A nanobody against a GIY-YIG nuclease family protein

The surface covered by the nanobody ran from the edge of a β-sheet onto neighbouring helices and a loop near the C-terminus. Leucines, an isoleucine and a tryptophan made its centre hydrophobic, while charged side chains lined its rim. It belonged to the target, a GIY-YIG nuclease family protein from Xanthomonadales.

The target sequence, possibly a single domain: PWFLYLIECRNGAWYAGISPDVEARYQAHLAGKGARYTRANPPLRLLGSRPFPDRASASRAEWQIKRLPRERKLAFLLDGIAAAAAG

The starting binder: QVQLQESGGGLVQPGGSLRLSCAASGRINPRGRISWFRQAPGKEREFVATAFLDDGRAFYADSVQGRFTVSRDNAKNTVYLQMNSLKPEDTAVYYCAILGLYFPERTPYYWGQGTQVTVSS

Predicted structure:
Amino acid sequence: PWFLYLIECRNGAWYAGISPDVEARYQAHLAGKGARYTRANPPLRLLGSRPFPDRASASRAEWQIKRLPRERKLAFLLDGIAAAAAG
Amino acid sequence: QVQLQESGGGLVQPGGSLRLSCAASGRINPRGRISWFRQAPGKEREFVATAFLDDGRAFYADSVQGRFTVSRDNAKNTVYLQMNSLKPEDTAVYYCAILGLYFPERTPYYWGQGTQVTVSS
Repeated sequence: PWFLYLIECRNGAWYAGISPDVEARYQAHLAGKGARYTRANPPLRLLGSRPFPDRASASRAEWQIKRLPRERKLAFLLDGIAAAAAG
Repeated sequence: QVQLQESGGGLVQPGGSLRLSCAASGRINPRGRISWFRQAPGKEREFVATAFLDDGRAFYADSVQGRFTVSRDNAKNTVYLQMNSLKPEDTAVYYCAILGLYFPERTPYYWGQGTQVTVSS
């Protein structure tokens, strides 16, 4: 499975990404090896993640979450957890 | 291992209020969060609200924003959902849940057994 994840950065901004291994990806962000944005604005915490069956679906969800207002982004992540947990 | 127990459900008239409790036992990540979900008959379980355990920030689904409030009592490892201005469409089984850690690929998700809320005349 692939995961959409959301990071809170030290500058207050939220960064979205996808990965099959959220822990490894988050550690890369912490080490300055993740993305230009998180190198310039280091991670403060991981806000959450949401599973998807494949990379294509996670990529579509990444595009969707980037277009949402901040107050709706976390709800978007957590709705998917309810569906997966029901499995 | 974590166990969750919801309580406080019941029958209430439209416009009324209820307060749900989610008591957690076991070891809980202090940087985690306790979230509320609900499932109405014939519908998929949906997100309601979440609260971060370390700083108390809360986030809500659009359908409950302004009517529901999440609070916590760290001494009791308990999170509350105050539900005001209840509507018939709020009728559902309410579940609390914990992501054991932020990294879901290593940690199972923990669910309570649920508590019924019925809003009816």

All structures and outcomes here were in silico predictions, drawn from a model's assessment of the interface and not from measurement. Numbering runs sequentially along each chain, following no antibody scheme. At each step, a script mutated the best design so far, called the baseline.

The first step changed binder phenylalanine 52 to tryptophan and phenylalanine 59 to glutamate, and in the prediction the mutant looked like a large setback. In the starting design these CDR2 rings both lay against target Leu74, with Phe52 also meeting target Leu47 and Phe59 target Trp14. The mutant could not be placed reliably on the target. A bulkier ring or a charge on this nonpolar patch could each have been responsible.

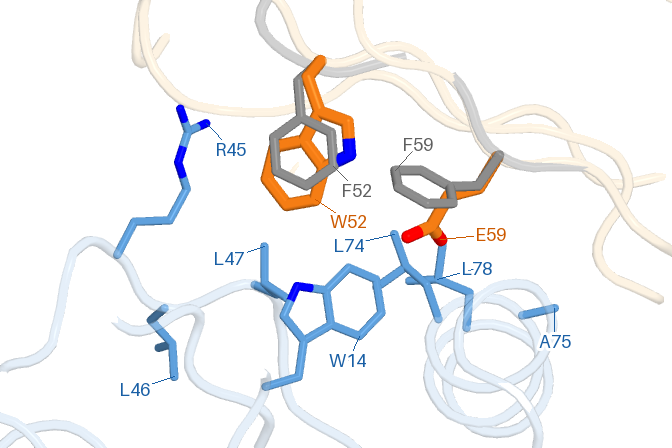
Phenylalanine 52 to tryptophan and phenylalanine 59 to glutamate, overlaid on the baseline pose near target Trp14, Leu47 and Leu74, with old side chains gray, new ones orange and target residues blue. These views use one predicted model apiece and draw its polar contacts as dashes; the text counts only contacts that most of the models share.

Mutating binder phenylalanine 59 to methionine and leucine 99 to glycine was predicted to be highly detrimental relative to the baseline. Methionine offered target Trp14 and Leu74 a flexible chain in place of a flat ring, and glycine removed the CDR3 side chain that had touched target Ile81. No dependable complex emerged, perhaps because two hydrophobic contacts were eroded at once.

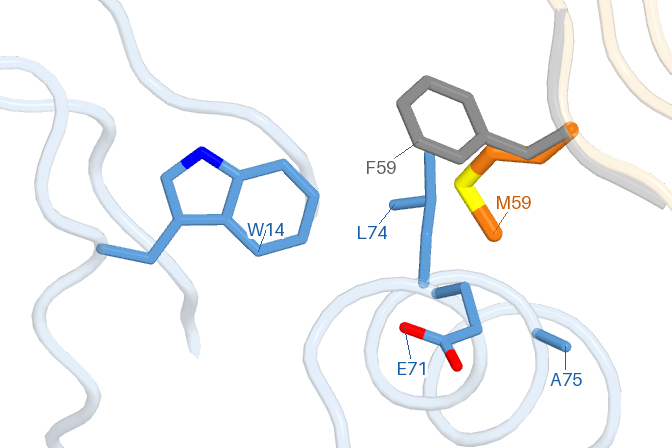
Phenylalanine 59 to methionine, overlaid on the baseline pose beside target Trp14 and Leu74.

For binder arginine 57 to lysine with tyrosine 102 to phenylalanine, the prediction was, in short, better binding. Lys57 in CDR2 preserved both the salt bridge to target Glu8 and the proximity to the like-charged target Arg45. In CDR3, Tyr102 had lacked a steady contact, whereas Phe102 settled against target Val22, Glu23 and Leu46, and binder Phe103 gave up its own contact with that leucine. Losing the hydroxyl plausibly made the ring easier to bury, although neither mutation was tested alone. Both were carried forward into the new baseline.

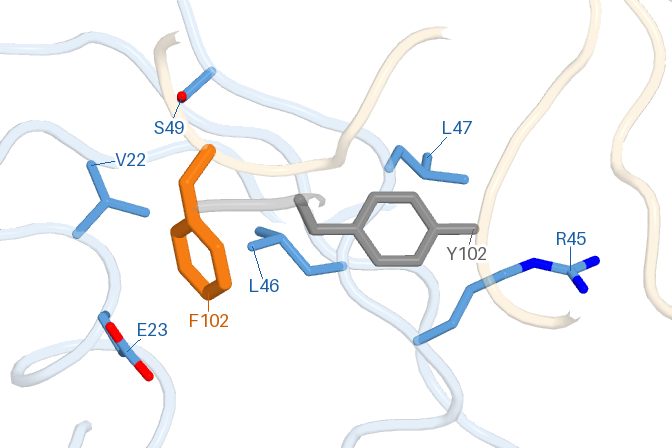
Tyrosine 102 to phenylalanine, with target Val22, Glu23 and Leu46.

With binder glutamate 105 changed to threonine and proline 108 to serine, computed binding came out weaker than for the baseline. Neither CDR3 residue had held a steady contact in that design, and the mutant's position was uncertain, so contacts did not explain the loss. The proline may have helped to shape the loop.

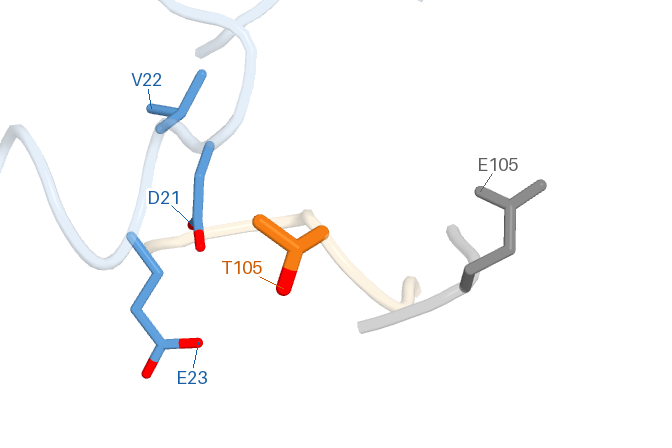
Glutamate 105 to threonine, overlaid on the baseline pose near target Asp21, Val22 and Glu23.

Changing phenylalanine 102 to methionine and phenylalanine 103 to tyrosine in the binder was expected to weaken binding. Met102 only grazed target Leu46, where the ring had been well packed. Tyr103 leaned on target Glu23 and Leu46, in place of the backbone hydrogen bond that Phe103 had made to target Ser49. The new packing apparently did not repay what was lost.

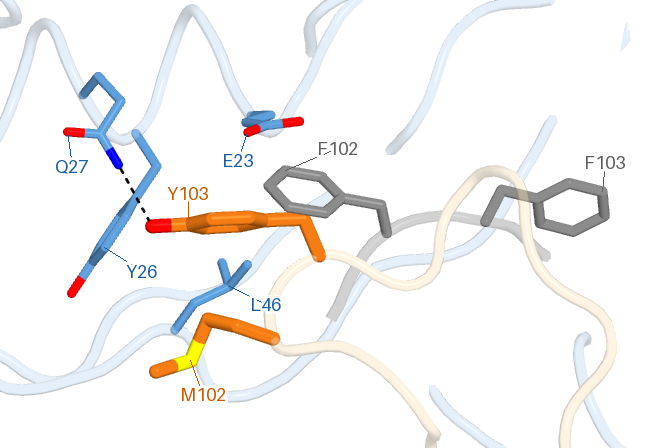
Phenylalanine 102 to methionine and phenylalanine 103 to tyrosine near target Glu23 and Leu46, with the baseline overlaid on the new pose.

The predicted effect on affinity of binder proline 104 to leucine and tyrosine 109 to leucine was detrimental. Position 104 made no lasting contact before or after, Leu109 still met target Ile81, and binder Leu99 gained packing on the same isoleucine. These contacts offered no explanation, though removing a proline might have loosened CDR3.

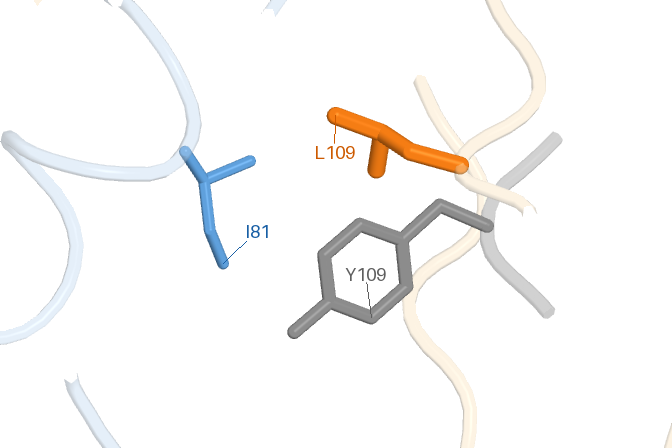
Tyrosine 109 to leucine, beside target Ile81.

The next step changed binder phenylalanine 103 to isoleucine and proline 104 to leucine, and the modelled mutant looked much worse. The baseline's hydrogen bond from position 103 to target Ser49 involved the backbone and therefore depended on loop geometry. A β-branched residue next to a lost proline could have distorted that geometry, but there was no trustworthy structure to confirm it.

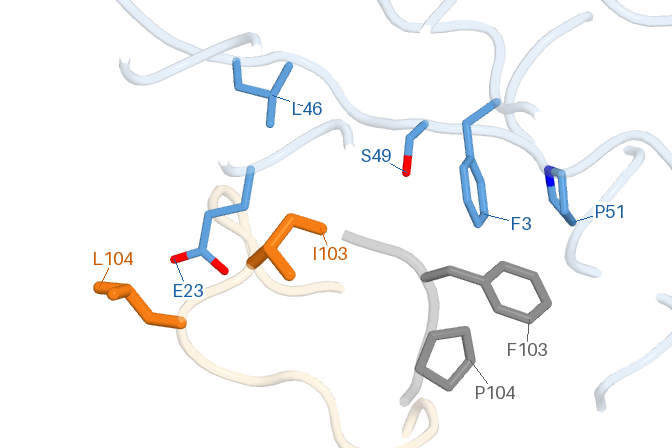
Phenylalanine 103 to isoleucine and proline 104 to leucine, overlaid on the baseline pose near target Phe3, Ser49 and Pro51.

Mutating binder phenylalanines 52 and 103 both to leucine was predicted to harm binding relative to the baseline. There, Phe52 had rested on target Arg45 and Leu47, and Phe103 had bonded to target Ser49. The mutant found no well-defined placement, which suggested that hydrophobicity alone could not replace the ring at one or both sites.

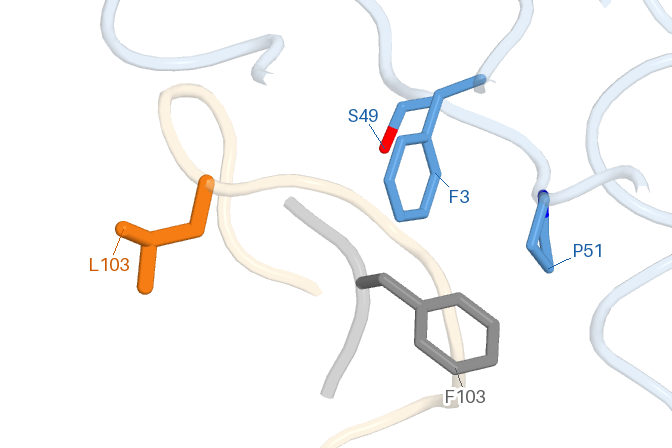
Phenylalanine 103 to leucine, overlaid on the baseline pose near target Phe3, Ser49 and Pro51.

For binder phenylalanine 52 to leucine with phenylalanine 102 to serine, the forecast was simply much worse binding. The pair removed one ring from target Arg45 and Leu47 and another from target Val22, Glu23 and Leu46, and the binding mode became uncertain. Small, polar serine was probably ill suited to covering the valine and leucine of the latter patch.

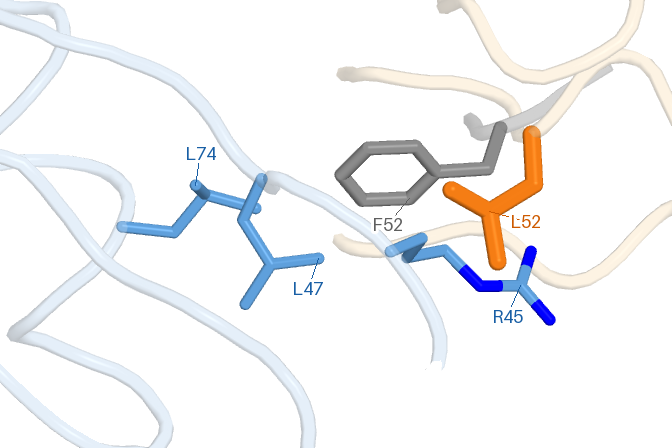
Phenylalanine 52 to leucine, with target Arg45, Leu47 and Leu74.

With binder arginine 33 changed to proline and tyrosine 109 to leucine, modelled binding fell below that of the baseline. Arg33 in CDR1 had formed a hydrogen bond to the backbone of target Leu47, whereas proline, which has no donor, made no stable contact. Leu109 kept target Ile81 and also reached target Ala85, so the lost bond seemed the likelier cause.

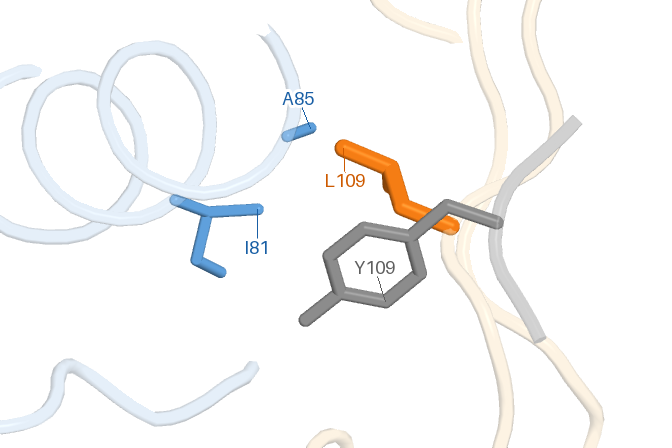
Tyrosine 109 to leucine, with target Ile81 and Ala85.

Introducing phenylalanine 102 to methionine and tyrosine 109 to leucine into the binder was expected to make binding weaker. Met102 again merely brushed target Leu46, and Leu109 lost hold of target Ile81. The binder shifted, bringing its Phe103 onto target Val22 and Leu46 and its Lys57 near the like charge of target Arg70. This was consistent with the ring at 102 helping to fix the binder's orientation.

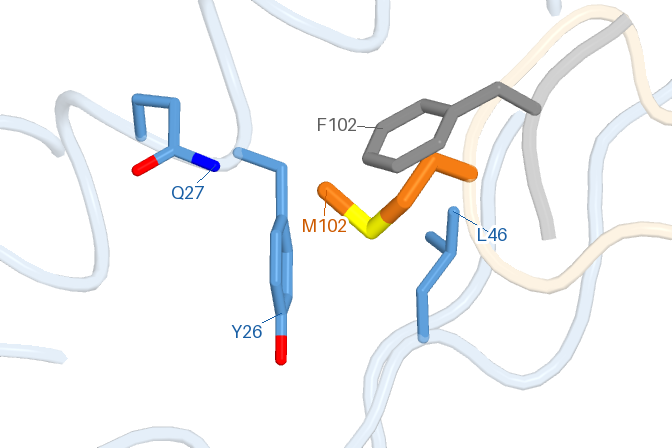
Phenylalanine 102 to methionine near target Tyr26, Gln27 and Leu46, with the baseline overlaid on the new pose.

The computed effect on affinity of binder phenylalanine 59 to leucine and phenylalanine 102 to tyrosine was severely detrimental. Leucine offered less surface to target Trp14 and Leu74, and tyrosine returned a hydroxyl to the ring that had lain against target Val22 and Leu46. No credible complex was obtained, and the two possible costs could not be separated.

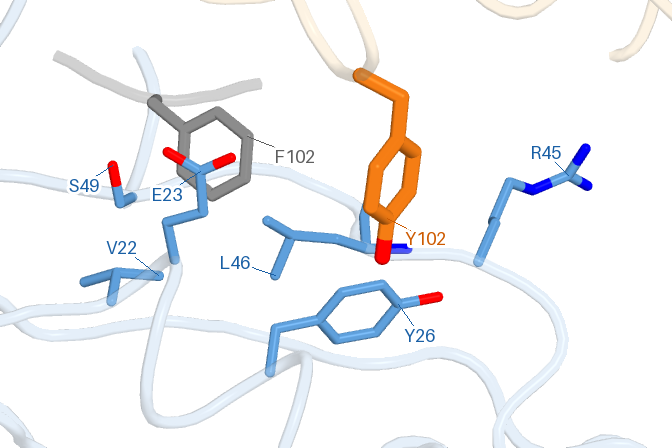
Phenylalanine 102 to tyrosine, overlaid on the baseline pose near target Val22, Glu23 and Leu46.

Another step changed binder aspartate 54 to glutamate and lysine 57 to serine, and the predicted result looked like a move backward. Glu54 kept the negative charge but lost the salt bridge to target Arg45. Ser57 only skimmed that arginine and gave up the bridge to target Glu8. Losing both ion pairs probably outweighed the packing that binder Leu99 gained on target Ile81.

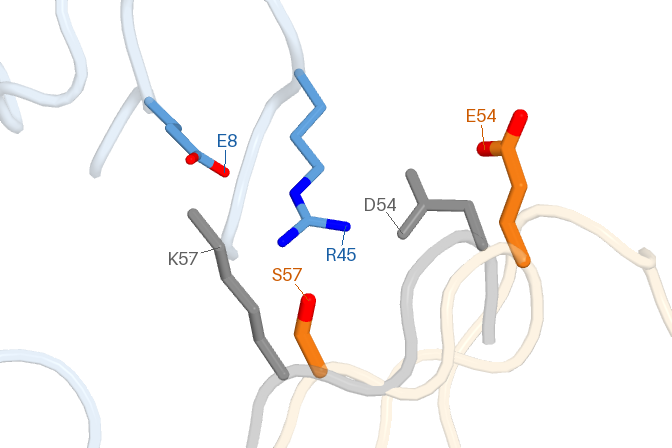
Aspartate 54 to glutamate and lysine 57 to serine, with target Glu8 and Arg45.

Mutating binder phenylalanine 52 to valine and leucine 99 to tryptophan was predicted to be far less favorable than the baseline. Valine was probably too short to cover target Arg45 and Leu47 as the ring had. Leu99 had made only light contact with target Leu78 and Ile81, but that need not have meant there was room for an indole. The mutant's placement remained unresolved.

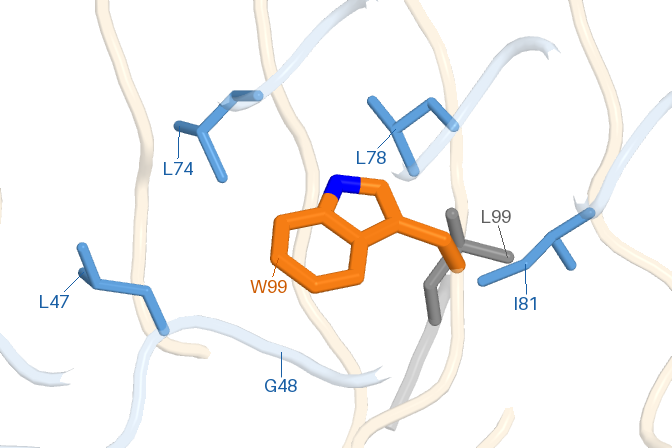
Leucine 99 to tryptophan, with target Leu47, Leu78 and Ile81.

For binder phenylalanine 52 to glutamine with leucine 101 to glutamine, the prediction, in brief, was worse binding. Gln52 retained target Arg45 but not Leu47, and Gln101 traded a backbone hydrogen bond to target Ser49 for a glancing contact with target Leu46. Binder Arg33 lost its bond to target Leu47, while binder Lys57 left target Glu8 and Arg45 for the vicinity of target Arg70. The polar replacements appeared to unsettle their neighbours as well.

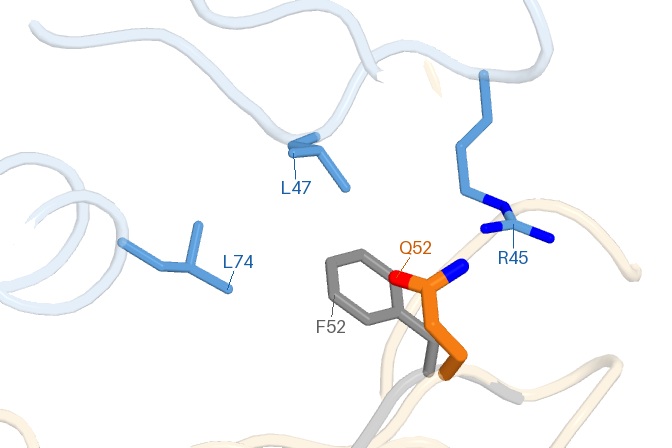
Phenylalanine 52 to glutamine, with target Arg45, Leu47 and Leu74.

With binder leucine 101 changed to isoleucine and phenylalanine 103 to leucine, predicted binding came out weaker than for the baseline. Ile101 lay against target Leu46 and Leu103 scarcely reached target Ser49, with both backbone hydrogen bonds to that serine gone. Even conservative mutations could apparently alter how the loop met the target strand.

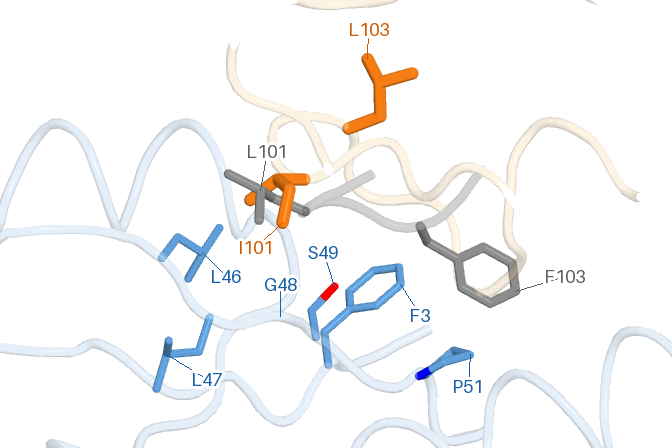
Leucine 101 to isoleucine and phenylalanine 103 to leucine, with target Phe3, Leu46 and Ser49.

Changing aspartate 55 to phenylalanine and phenylalanine 103 to methionine in the binder was expected to loosen binding. The first mutation removed a CDR2 carboxylate paired with target Arg45, and the second altered a residue bonded to target Ser49. Either might have mattered, and the complex was too uncertain to tell.

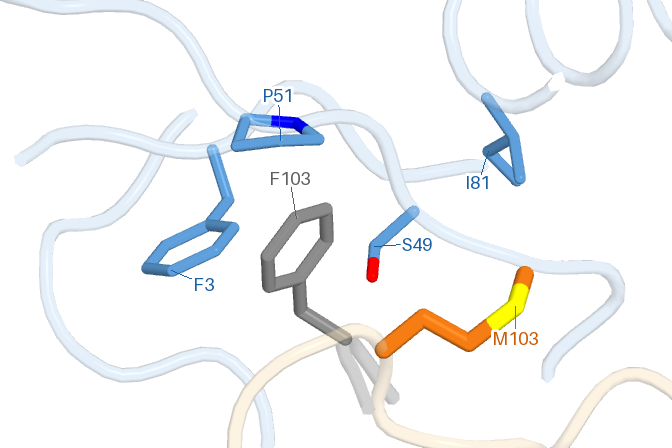
Phenylalanine 103 to methionine, with target Phe3, Ser49, Pro51 and Ile81.

The predicted effect on affinity of binder aspartate 54 to glycine and tyrosine 109 to isoleucine was strongly beneficial. Gly54 surrendered the salt bridge to target Arg45, although binder Asp55 still paired with that arginine and binder Lys57 now packed against it. Ile109 kept the contact with target Ile81, and binder Glu46 came near the like-charged target Asp79. The contacts alone hardly explained so large a gain. Glycine may have relaxed the CDR2 turn, or isoleucine may have fitted its aliphatic partner better. Both mutations were kept.

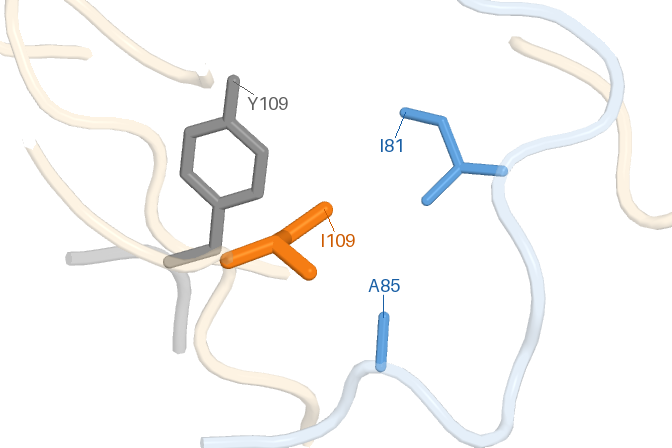
Tyrosine 109 to isoleucine, with target Ile81 and Ala85.

The best design overall thus combined aspartate 54 to glycine, arginine 57 to lysine, tyrosine 102 to phenylalanine and tyrosine 109 to isoleucine. It was predicted to bind far better than the starting binder, and its interface was modelled with confidence.

The final sequence: QVQLQESGGGLVQPGGSLRLSCAASGRINPRGRISWFRQAPGKEREFVATAFLGDGKAFYADSVQGRFTVSRDNAKNTVYLQMNSLKPEDTAVYYCAILGLFFPERTPIYWGQGTQVTVSS

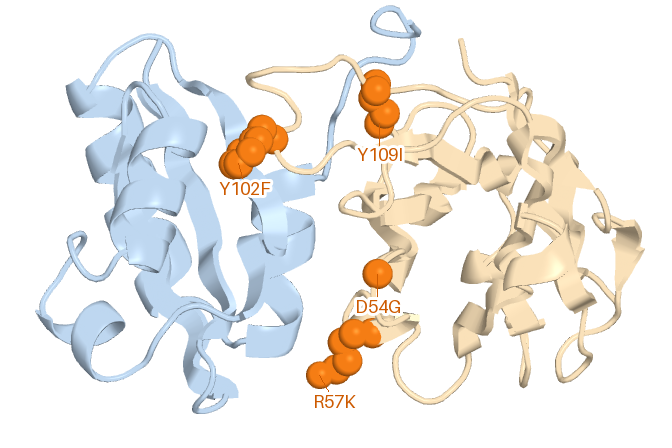
The whole final complex, with the target pale blue, the binder pale orange and the side chains that differ from the start as orange spheres.

Against this target, the predictions favored phenylalanine at three binder positions: 52 over target Arg45 and Leu47, 59 over target Trp14, Leu47 and Leu74, and 102 over target Glu23, Tyr26 and Leu46. The binder's framework residues Phe37, Phe47 and Trp111, which were never varied, joined Ile109 in covering the target from Leu74 to Ile81. Around this core, the favored binder offered a hydrogen-bond donor at 33 to the backbone of target Leu47, a carboxylate at 55 to target Arg45 and a positive charge at 57 to target Glu8. It also kept Leu101, Phe103 and Pro104 along the target's sheet, and needed no acid at 54 when glycine there accompanied Ile109.

The predictions disfavored variants that made those three rings smaller, larger or more polar, removed CDR3 prolines, or replaced Leu99, Leu101 or Phe103 in the binder. Leucine at 109 appeared only in poorer designs, so it could not be assumed to stand in for isoleucine. Because every mutation came with a partner, these preferences were best supported where they recurred, as they did for keeping phenylalanine at binder positions 52, 59, 102 and 103.